Target, a RidA family protein from a Chloroflexota bacterium: MTERRRVHSNPAFEAQFAYCRAIRVGNLVHLSGTAAVEPDGSVTPGGVGPQTARCLAIITAALEEQGASVADVVHVRIYITDISQYEATAEHLQAAFGGAPPTSTMVEVSGLVDPEMMVEIEAEAIIDPERDAAD

Starting minibinder: GLPEELRRQAREMAEIIRAEARKRGLEPRFRIQPASERGLFLIARLDDERTGLRYTYVVQFYAPPPDSPEIKAFLSVEVTRLRR

Predicted complex (target, then binder):
């Protein structure tokens, strides 16, 4: 029976709504939609660009805990509250994914769980055991 | 080239983080994840057994496209509980 390995990044909120940051089953990693929340619970300031960077940092930390990397990401879905600002995500997405681009969806939504949140990213990864075991 | 400069700056940051962590009696574990020609992540994990907390610093080093030679860094920290 394949082990299910979970990672939490905001355990109280995650327990309240019955979810985790990431779950690994074999070589598959699924990451929950991740908004730009700081350790103190505040929303990352500075708009779409800095919030995209923060989302990717949370995702990267969760992938690291699962023995994975951003290069293992095969799909991202990006939810943005103001689609006219989509270009502000680009520098961080390109820096993180430009070497191994995943499939991607970006859509406008009417809101996220906090009105200061402007972007949320969910991701799916497939671990390559040979690459991730090699240095 | 740009990838080599990104790695060089990540290594310099890692040494700064190591020195600072050692002032608190902590020994960080580092990983450099090359991500693209224009970006990489430095991941630093500090486990503080006294408080039961893990600090995961994620530093994205990147050069904004299309023309900028300037490398920028975005530092982020996650704080989680150590498993017992």
């Amino acid at each position: 029976m394949t082990e299910r390995r979970r990672v939490h990044s905001n355990p109280a909120f995650e327990a309240q709504f019955a979810y985790c940051r990431a779950i690994r089953v074999g070589n598959l990693v699924h990451l929950s939609g991740t908004a730009a929340v700081e350790p103190d619970g505040s929303v990352t300031p500075g708009g779409v660009g800095p919030q995209t960077a923060r989302c990717l940092a949370i995702i990267t930390a969760a992938l690291e805990e699962q023995g994975a990397s951003v290069a293992d990401v095969v799909h991202v879905r990006i939810y943005i509250t103001d689609i006219s600002q989509y270009e502000a995500t680009a520098e961080h997405l390109q820096a993180a994914f430009g070497g191994a681009p995943p499939t991607s969806t970006m859509v406008e939504v009417s809101g996220l769980v906090d009105p200061e949140m402007m972007v949320e990213i969910e991701a799916e990864a497939i671990i390559d055991p040979e690459r991730d075991a090699a240095d | 080239g740009l990838p080599e400069e990104l790695r060089r700056q990540a290594r310099e940051m890692a040494e700064i983080i190591r020195a600072e962590a050692r002032k608190r009696g902590l020994e960080p574990r580092f990983r450099i994840q090359p991500a693209s020609e224009r970006g990489l992540f430095l991941i630093a994990r500090l486990d503080d057994e006294r408080t039961g907390l893990r600090y995961t610093y994620v530093v994205q080093f990147y050069a904004p496209p299309p023309d900028s030679p300037e490398i920028k860094a975005f530092l982020s920290v996650e704080v989680t509980r150590l498993r017992r």

The structures and all effects on binding described here come from a prediction model, so they are presumably reasonable estimates, but none has been measured.

What happens when the starting binder, the first parent sequence, receives R38N+R45E+E78K?

Prediction: Binding is much weaker, and the model cannot place the binder with confidence. In the parent, E78 on strand 4 forms a salt bridge with target R54 and rests against target I58. Lysine would put a positive charge beside that arginine. This is the likeliest cause, since binder R38 only grazes the target and R45 makes no steady contact.

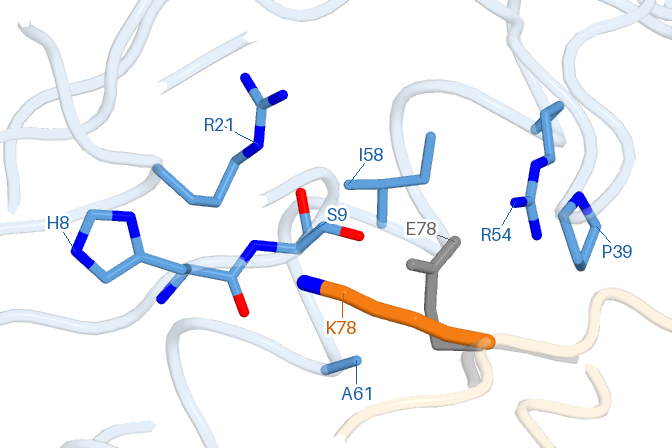
E78K laid onto the parent's pose near target R54, I58 and A61, with the old side chain gray, the new one orange and target residues blue. Only one of the repeated predictions is pictured each time, with dashes for its possible hydrogen bonds; the description keeps to bonds found in a majority of the models.

How does R54N+Q60L+T80H compare with the parent sequence?

Prediction: Affinity is about the same, so the parent stays. Binder position 54 loses its salt bridge with target E65, and position 60 trades a hydrogen bond to target H92 for packing on A95. The new H80 bonds to the backbone of target H8 and touches S9, while binder Y62 gains hydrogen bonds to target E91 and H92. Gains and losses may cancel.

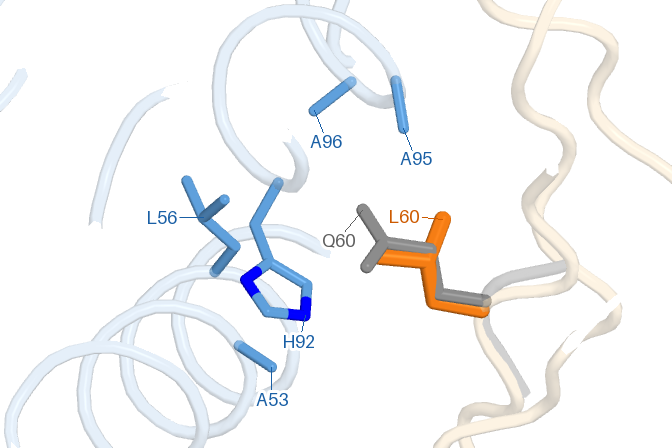
Q60L with target A53, L56, H92, A95 and A96.

What does G39S+F41L do on strand 2?

Prediction: The design falls far behind and has no reliable pose. Binder F41 lies against target T60, V70 and A96, bridging two helices, whereas G39 only brushes target A95. A smaller leucine may leave the space between those helices underfilled.

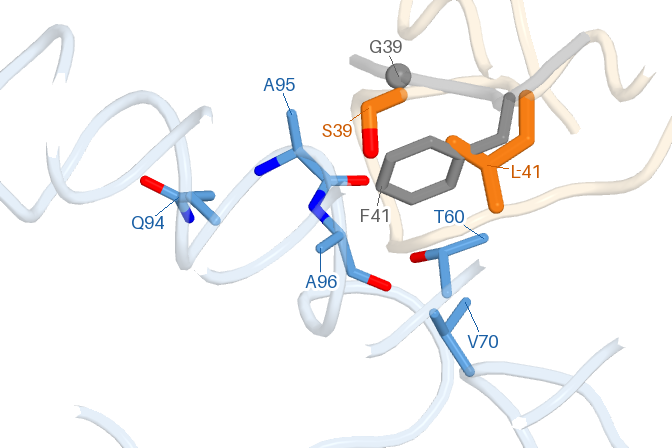
F41L and G39S laid onto the parent's pose, with target T60, V70, A95 and A96.

What is the effect of R31N+F41Y+R54D?

Prediction: Binding is greatly weakened, with no dependable placement. The binder gives up the arginines that pair with target E64 and E65, and D54 would bring a negative charge toward E65. Tyrosine also adds a hydroxyl to the largely nonpolar site around position 41. Any of these could contribute.

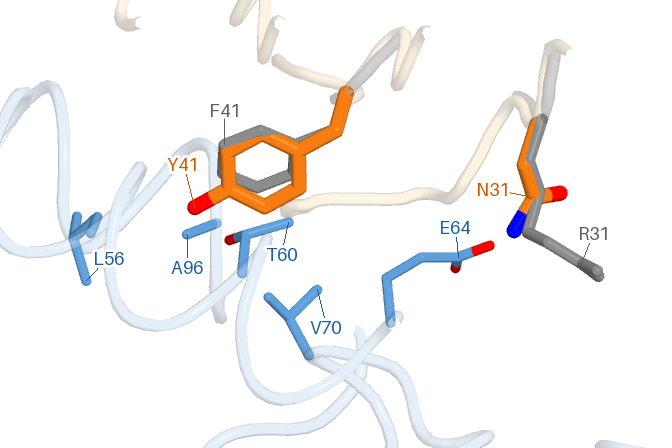
F41Y and R31N laid onto the parent's pose, with target T60, E64, V70 and A96.

How does the binder fare with R45K+F74Y+V77E?

Prediction: It is far less likely to bind, and its pose is uncertain. On strand 4, F74 packs against target P50, A53 and R54, where an added hydroxyl may fit poorly. Binder V77 bonds to target R54 through its backbone, which glutamate could also do, though it may support the strand less well. R45 has no steady contact to lose.

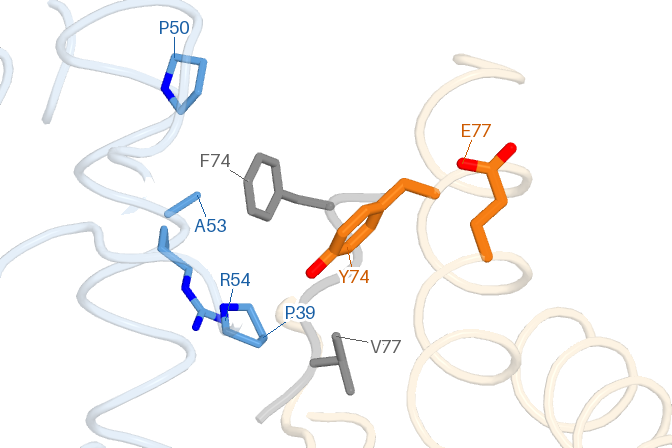
F74Y and V77E laid onto the parent's pose, with target P39, P50, A53 and R54.

What about pairing G39S+F74Y?

Prediction: Affinity is lower. Binder Y74 keeps target A53 but leaves P50 and R54, instead touching H92 and hydrogen bonding to E91. Binder S39 bonds to the backbone of target A95, while S36 loses its bonds to the backbone of target Q94 and A95. The new polar contacts apparently do not repay those losses. Since a pose survives here with G39S, F41L looks the likelier problem in G39S+F41L.

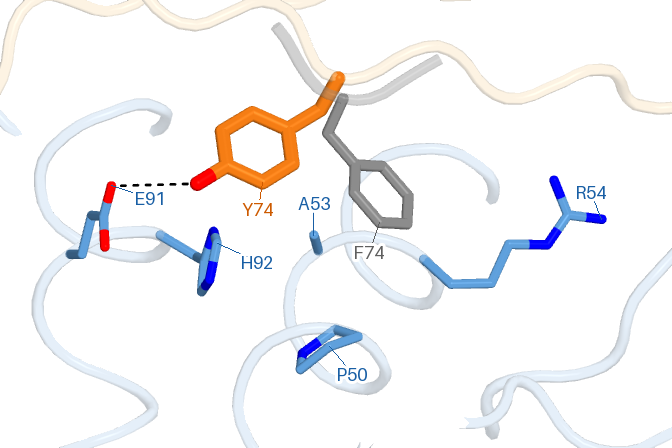
F74Y with target P50, A53, R54, E91 and H92.

Where does I43Y+R45N leave the design?

Prediction: It comes out far behind. Binder Y43 touches target T60 and E64 just as isoleucine did, and position 45 still has no steady partner. However, V58 on the adjacent binder strand loses target T60 and A61. The bulkier ring may hold the sheet away from this helix.

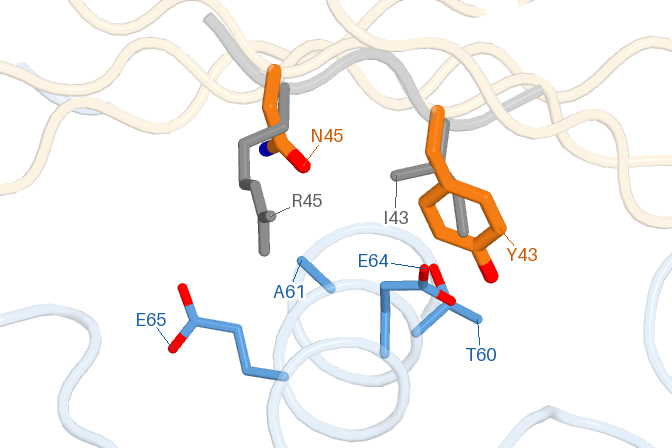
I43Y and R45N with target T60, A61, E64 and E65.

What follows from Q33E+P65S+T80I?

Prediction: Binding is stronger, and this design becomes the parent sequence. Binder position 33 exchanges its contacts with target E64 and S69 for packing on V70, and position 65 lets go of target E91. Isoleucine at 80 offers more nonpolar surface than threonine and settles against target S9 and E65. Binder R54, T56 and S76 also gain packing on target E65, A61 and R54, respectively. A closer fit along that helix may explain the gain, though no mutation can be credited alone.

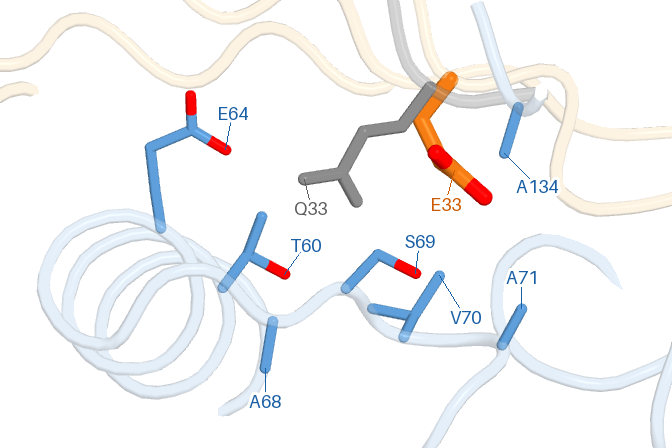
Q33E with target T60, E64, S69 and V70.

How does this parent respond to R31D+Y62F?

Prediction: Affinity drops sharply, and the model finds no convincing pose. Binder R31 on strand 1 forms a salt bridge with target E64, which aspartate would be expected to repel. Phenylalanine at 62 could still pack on target E91, H92 and A95, but lacks the hydroxyl that bonds to E91. Both mutations remove a partner for a target glutamate.

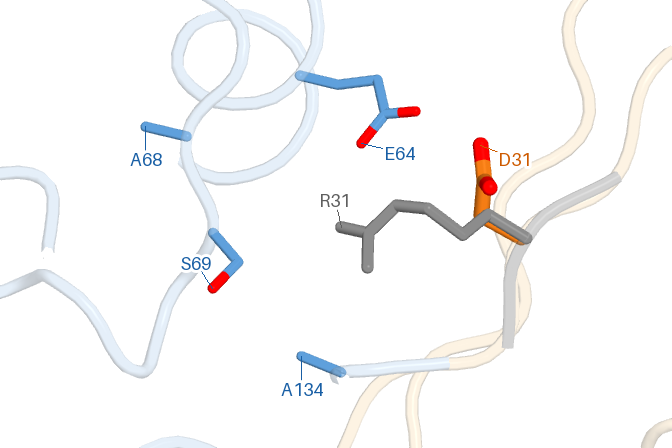
R31D laid onto the parent's pose, with target E64, A68 and S69.

What does the model make of R7Q+R54Q+E78R?

Prediction: Binding is far weaker, with no trustworthy pose. Binder R7, on the helix, has no steady target contact, but the other mutations remove salt bridges to target E65 and R54. Because R54N was tolerated in an earlier combination, suspicion falls mainly on E78R, which would set arginine against arginine.

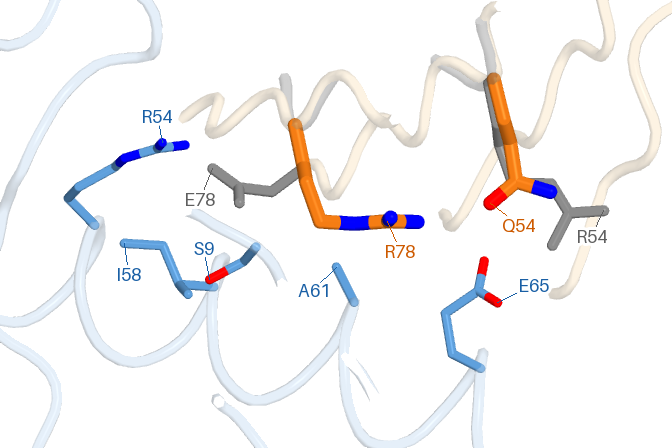
E78R and R54Q laid onto the parent's pose, with target R54, I58, A61 and E65.

How does R38Q+I43S+R54Y affect binding?

Prediction: The design is much less likely to bind and cannot be placed reliably. Binder I43 covers target T60 and E64, and a small, polar serine would probably leave a gap. Tyrosine at 54 cannot keep the salt bridge to target E65. The loop residue R38 only skims target Q94 and A95, so it presumably matters less.

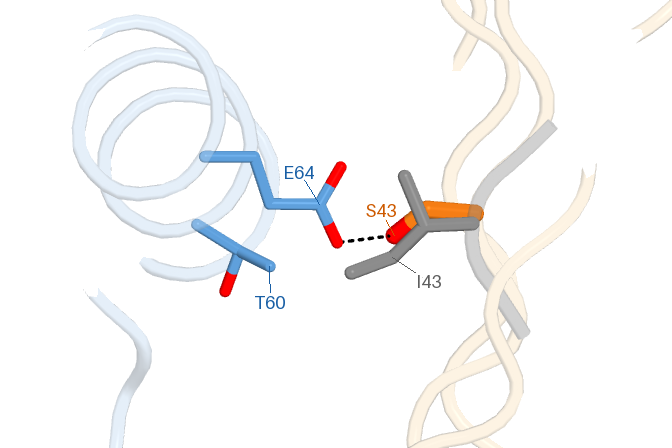
I43S with target T60 and E64.

What comes of A73I+R81P on strand 4?

Prediction: The design comes out ahead and is the new parent sequence. Binder P81 packs on target P11, where arginine had no steady contact. Position 73 stays off the target, and binder R54 loses some packing on target E65. The proline contact may extend the interface, while isoleucine, which suits strands, could steady the binder's fold.

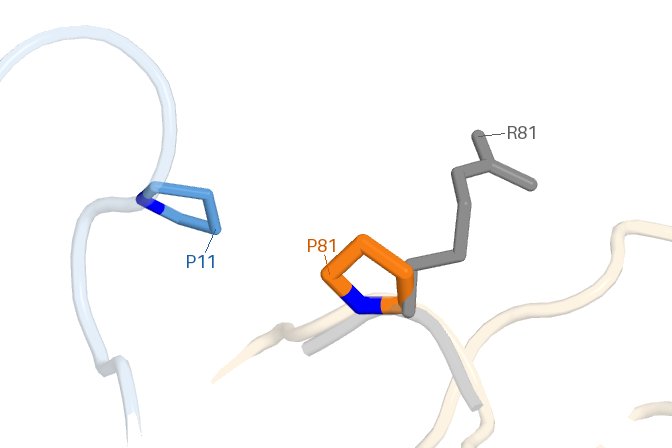
R81P with target P11.

What happens with F41S+V58K?

Prediction: Binding weakens greatly, and no confident pose remains. Binder F41 covers target T60, V70 and A96, while V58 on strand 3 sits against target A57, T60 and A61. Serine removes the ring and lysine brings a long, charged chain to an uncharged surface, so both probably disrupt the central packing.

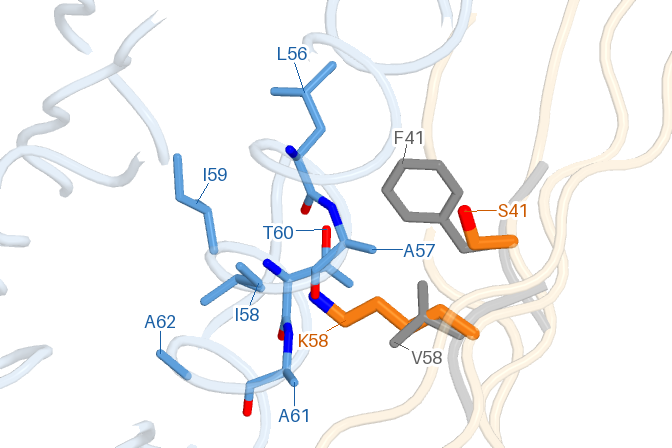
V58K and F41S laid onto the parent's pose, with target A57, T60 and A61.

How does E33K+E78F measure up?

Prediction: Affinity is much lower, and the pose is in doubt. Phenylalanine at binder position 78 might still cover target I58 and A61, but cannot form the salt bridge with target R54. E33K also reverses the charge of a residue lying against target V70, so the loss cannot be assigned to position 78 alone.

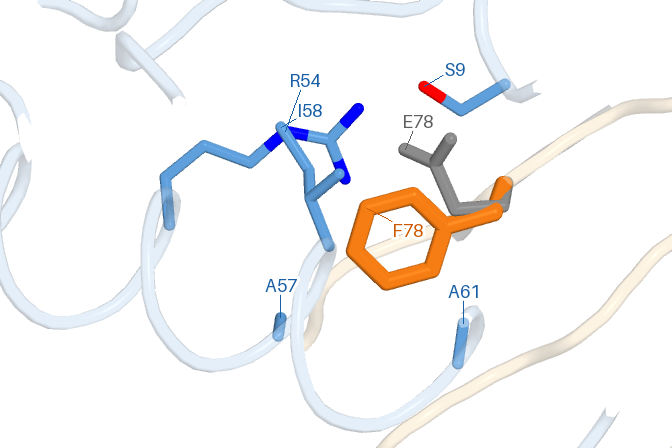
E78F laid onto the parent's pose, with target R54, A57, I58 and A61.

What is the result of V58L+E78D+P81L?

Prediction: The design trails the parent by a wide margin. Binder D78 keeps the salt bridge with target R54 but no longer packs on I58 and A61, and L81 loses target P11. Binder L58 retains valine's partners, yet I43 and T56 lose target T60 and A61, respectively. Leucine may crowd its neighbors, and the right charge at 78 may not suffice without glutamate's reach.

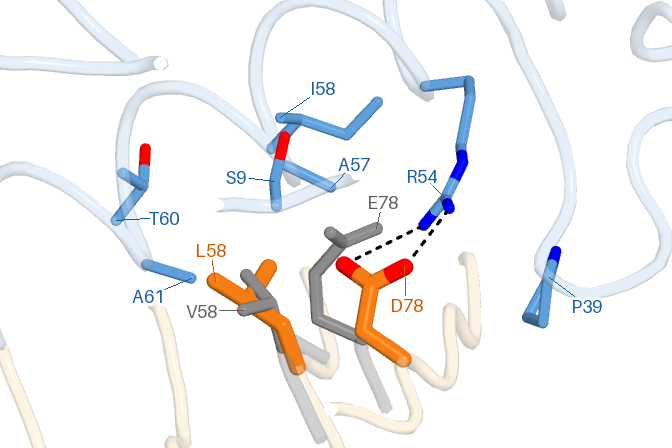
V58L and E78D with target R54, A57, I58, T60 and A61.

What changes with R54M+F74Y+I80D?

Prediction: Binding is much weaker. Binder M54 loses the salt bridge to target E65, and D80 replaces packing on target S9 with a negative charge close to E65. Binder R45 loses its own salt bridge to that glutamate, so an unfavorable charge balance is a plausible cause. Binder Y74 again lacks phenylalanine's contact with target P50.

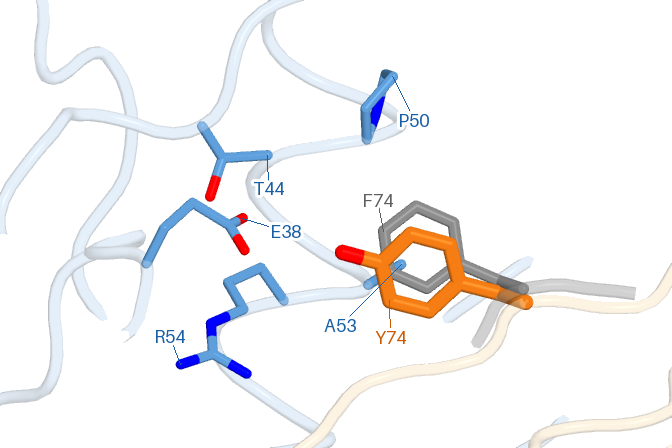
F74Y with target P50, A53 and R54.

How does F41Y+S76D turn out?

Prediction: The design is far less likely to bind, with no settled pose. As before, tyrosine at binder position 41 would bring a hydroxyl toward target T60, V70 and A96. Binder S76 lies against target R54, and although aspartate might attract that arginine, it could fit poorly in a close contact. The two effects cannot be separated.

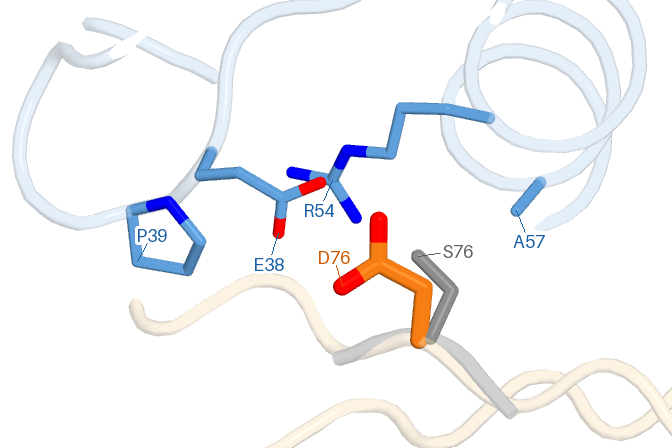
S76D laid onto the parent's pose, with target E38, P39, R54 and A57.

What does A35H+G39F+T56I do to the design?

Prediction: Affinity is far lower. Binder A35 packs on target A96 and forms a backbone hydrogen bond with G99, whereas H35 lies against target V70 and A71. Binder F39 now occupies the surface at target A95, G98 and G99, and S36 loses its bonds to the backbone of target Q94 and A95. The larger side chains seem to displace strand 1, and the added reach of binder I56 to target E65 does not appear to compensate.

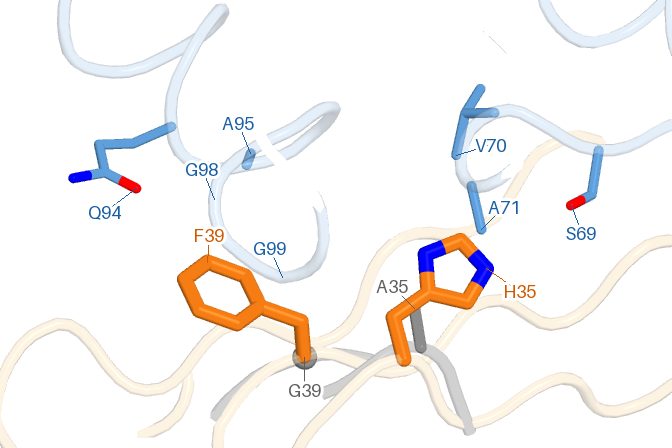
A35H and G39F, with the old binder laid onto the new pose, beside target V70, A71, A95, G98 and G99.

What is the effect of Q9L+A19E+V79P?

Prediction: Binding is stronger, and all three mutations are kept. Binder L9 and E19 sit on the helix without steady target contacts, and P79 packs on target P39 as valine did. Binder K72 gains a salt bridge with target E91, while V58 loses target A61. These small shifts do not clearly explain the gain.

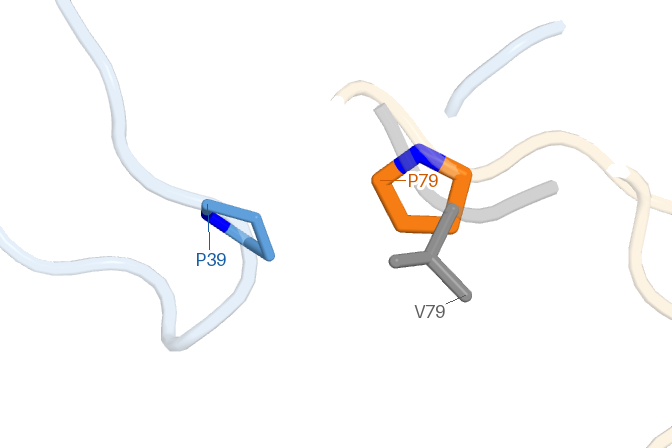
V79P with target P39.

Which design is best overall?

Prediction: The one carrying Q33E+P65S+T80I, A73I+R81P and Q9L+A19E+V79P comes out far ahead of the start, with a confidently modelled interface.

Its sequence: GLPEELRRLAREMAEIIREEARKRGLEPRFRIEPASERGLFLIARLDDERTGLRYTYVVQFYAPSPDSPEIKIFLSVEPIPLRR

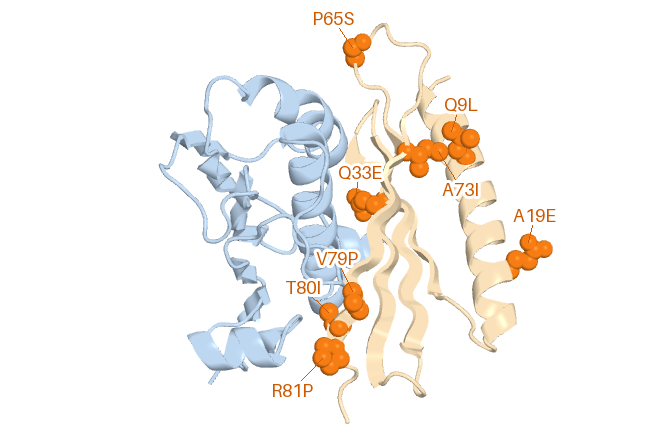
The whole final complex, with the target pale blue, the binder pale orange and side chains that differ from the start as orange spheres.

What does this target want from a binder?

The predictions favor a sheet fitted closely against two target helices, although the mutations came in groups and individual roles are inferred. At the center, they favor binder F41 over target T60 and A96, with compact, branched I43 and V58 beside it. Binder F74 suits target P50, A53 and R54, and Y62 supplies both packing and a hydrogen bond at target E91. Small residues at binder positions 35, 36 and 39 leave room for hydrogen bonds to the target backbone.

Around that center, the model favors complementary charges: binder E78 for target R54, R31 for target E64, R45 and the more replaceable R54 for target E65, and K72 for target E91. Nonpolar P79, I80 and P81 extend the binder's edge over target P39, E65 and P11.

The predictions argue against like charges facing target R54, E64 or E65, replacing or shortening binder E78, tyrosine at 41 or 74, smaller residues at 41 or 43, and extra bulk at 35, 39, 43 or 58.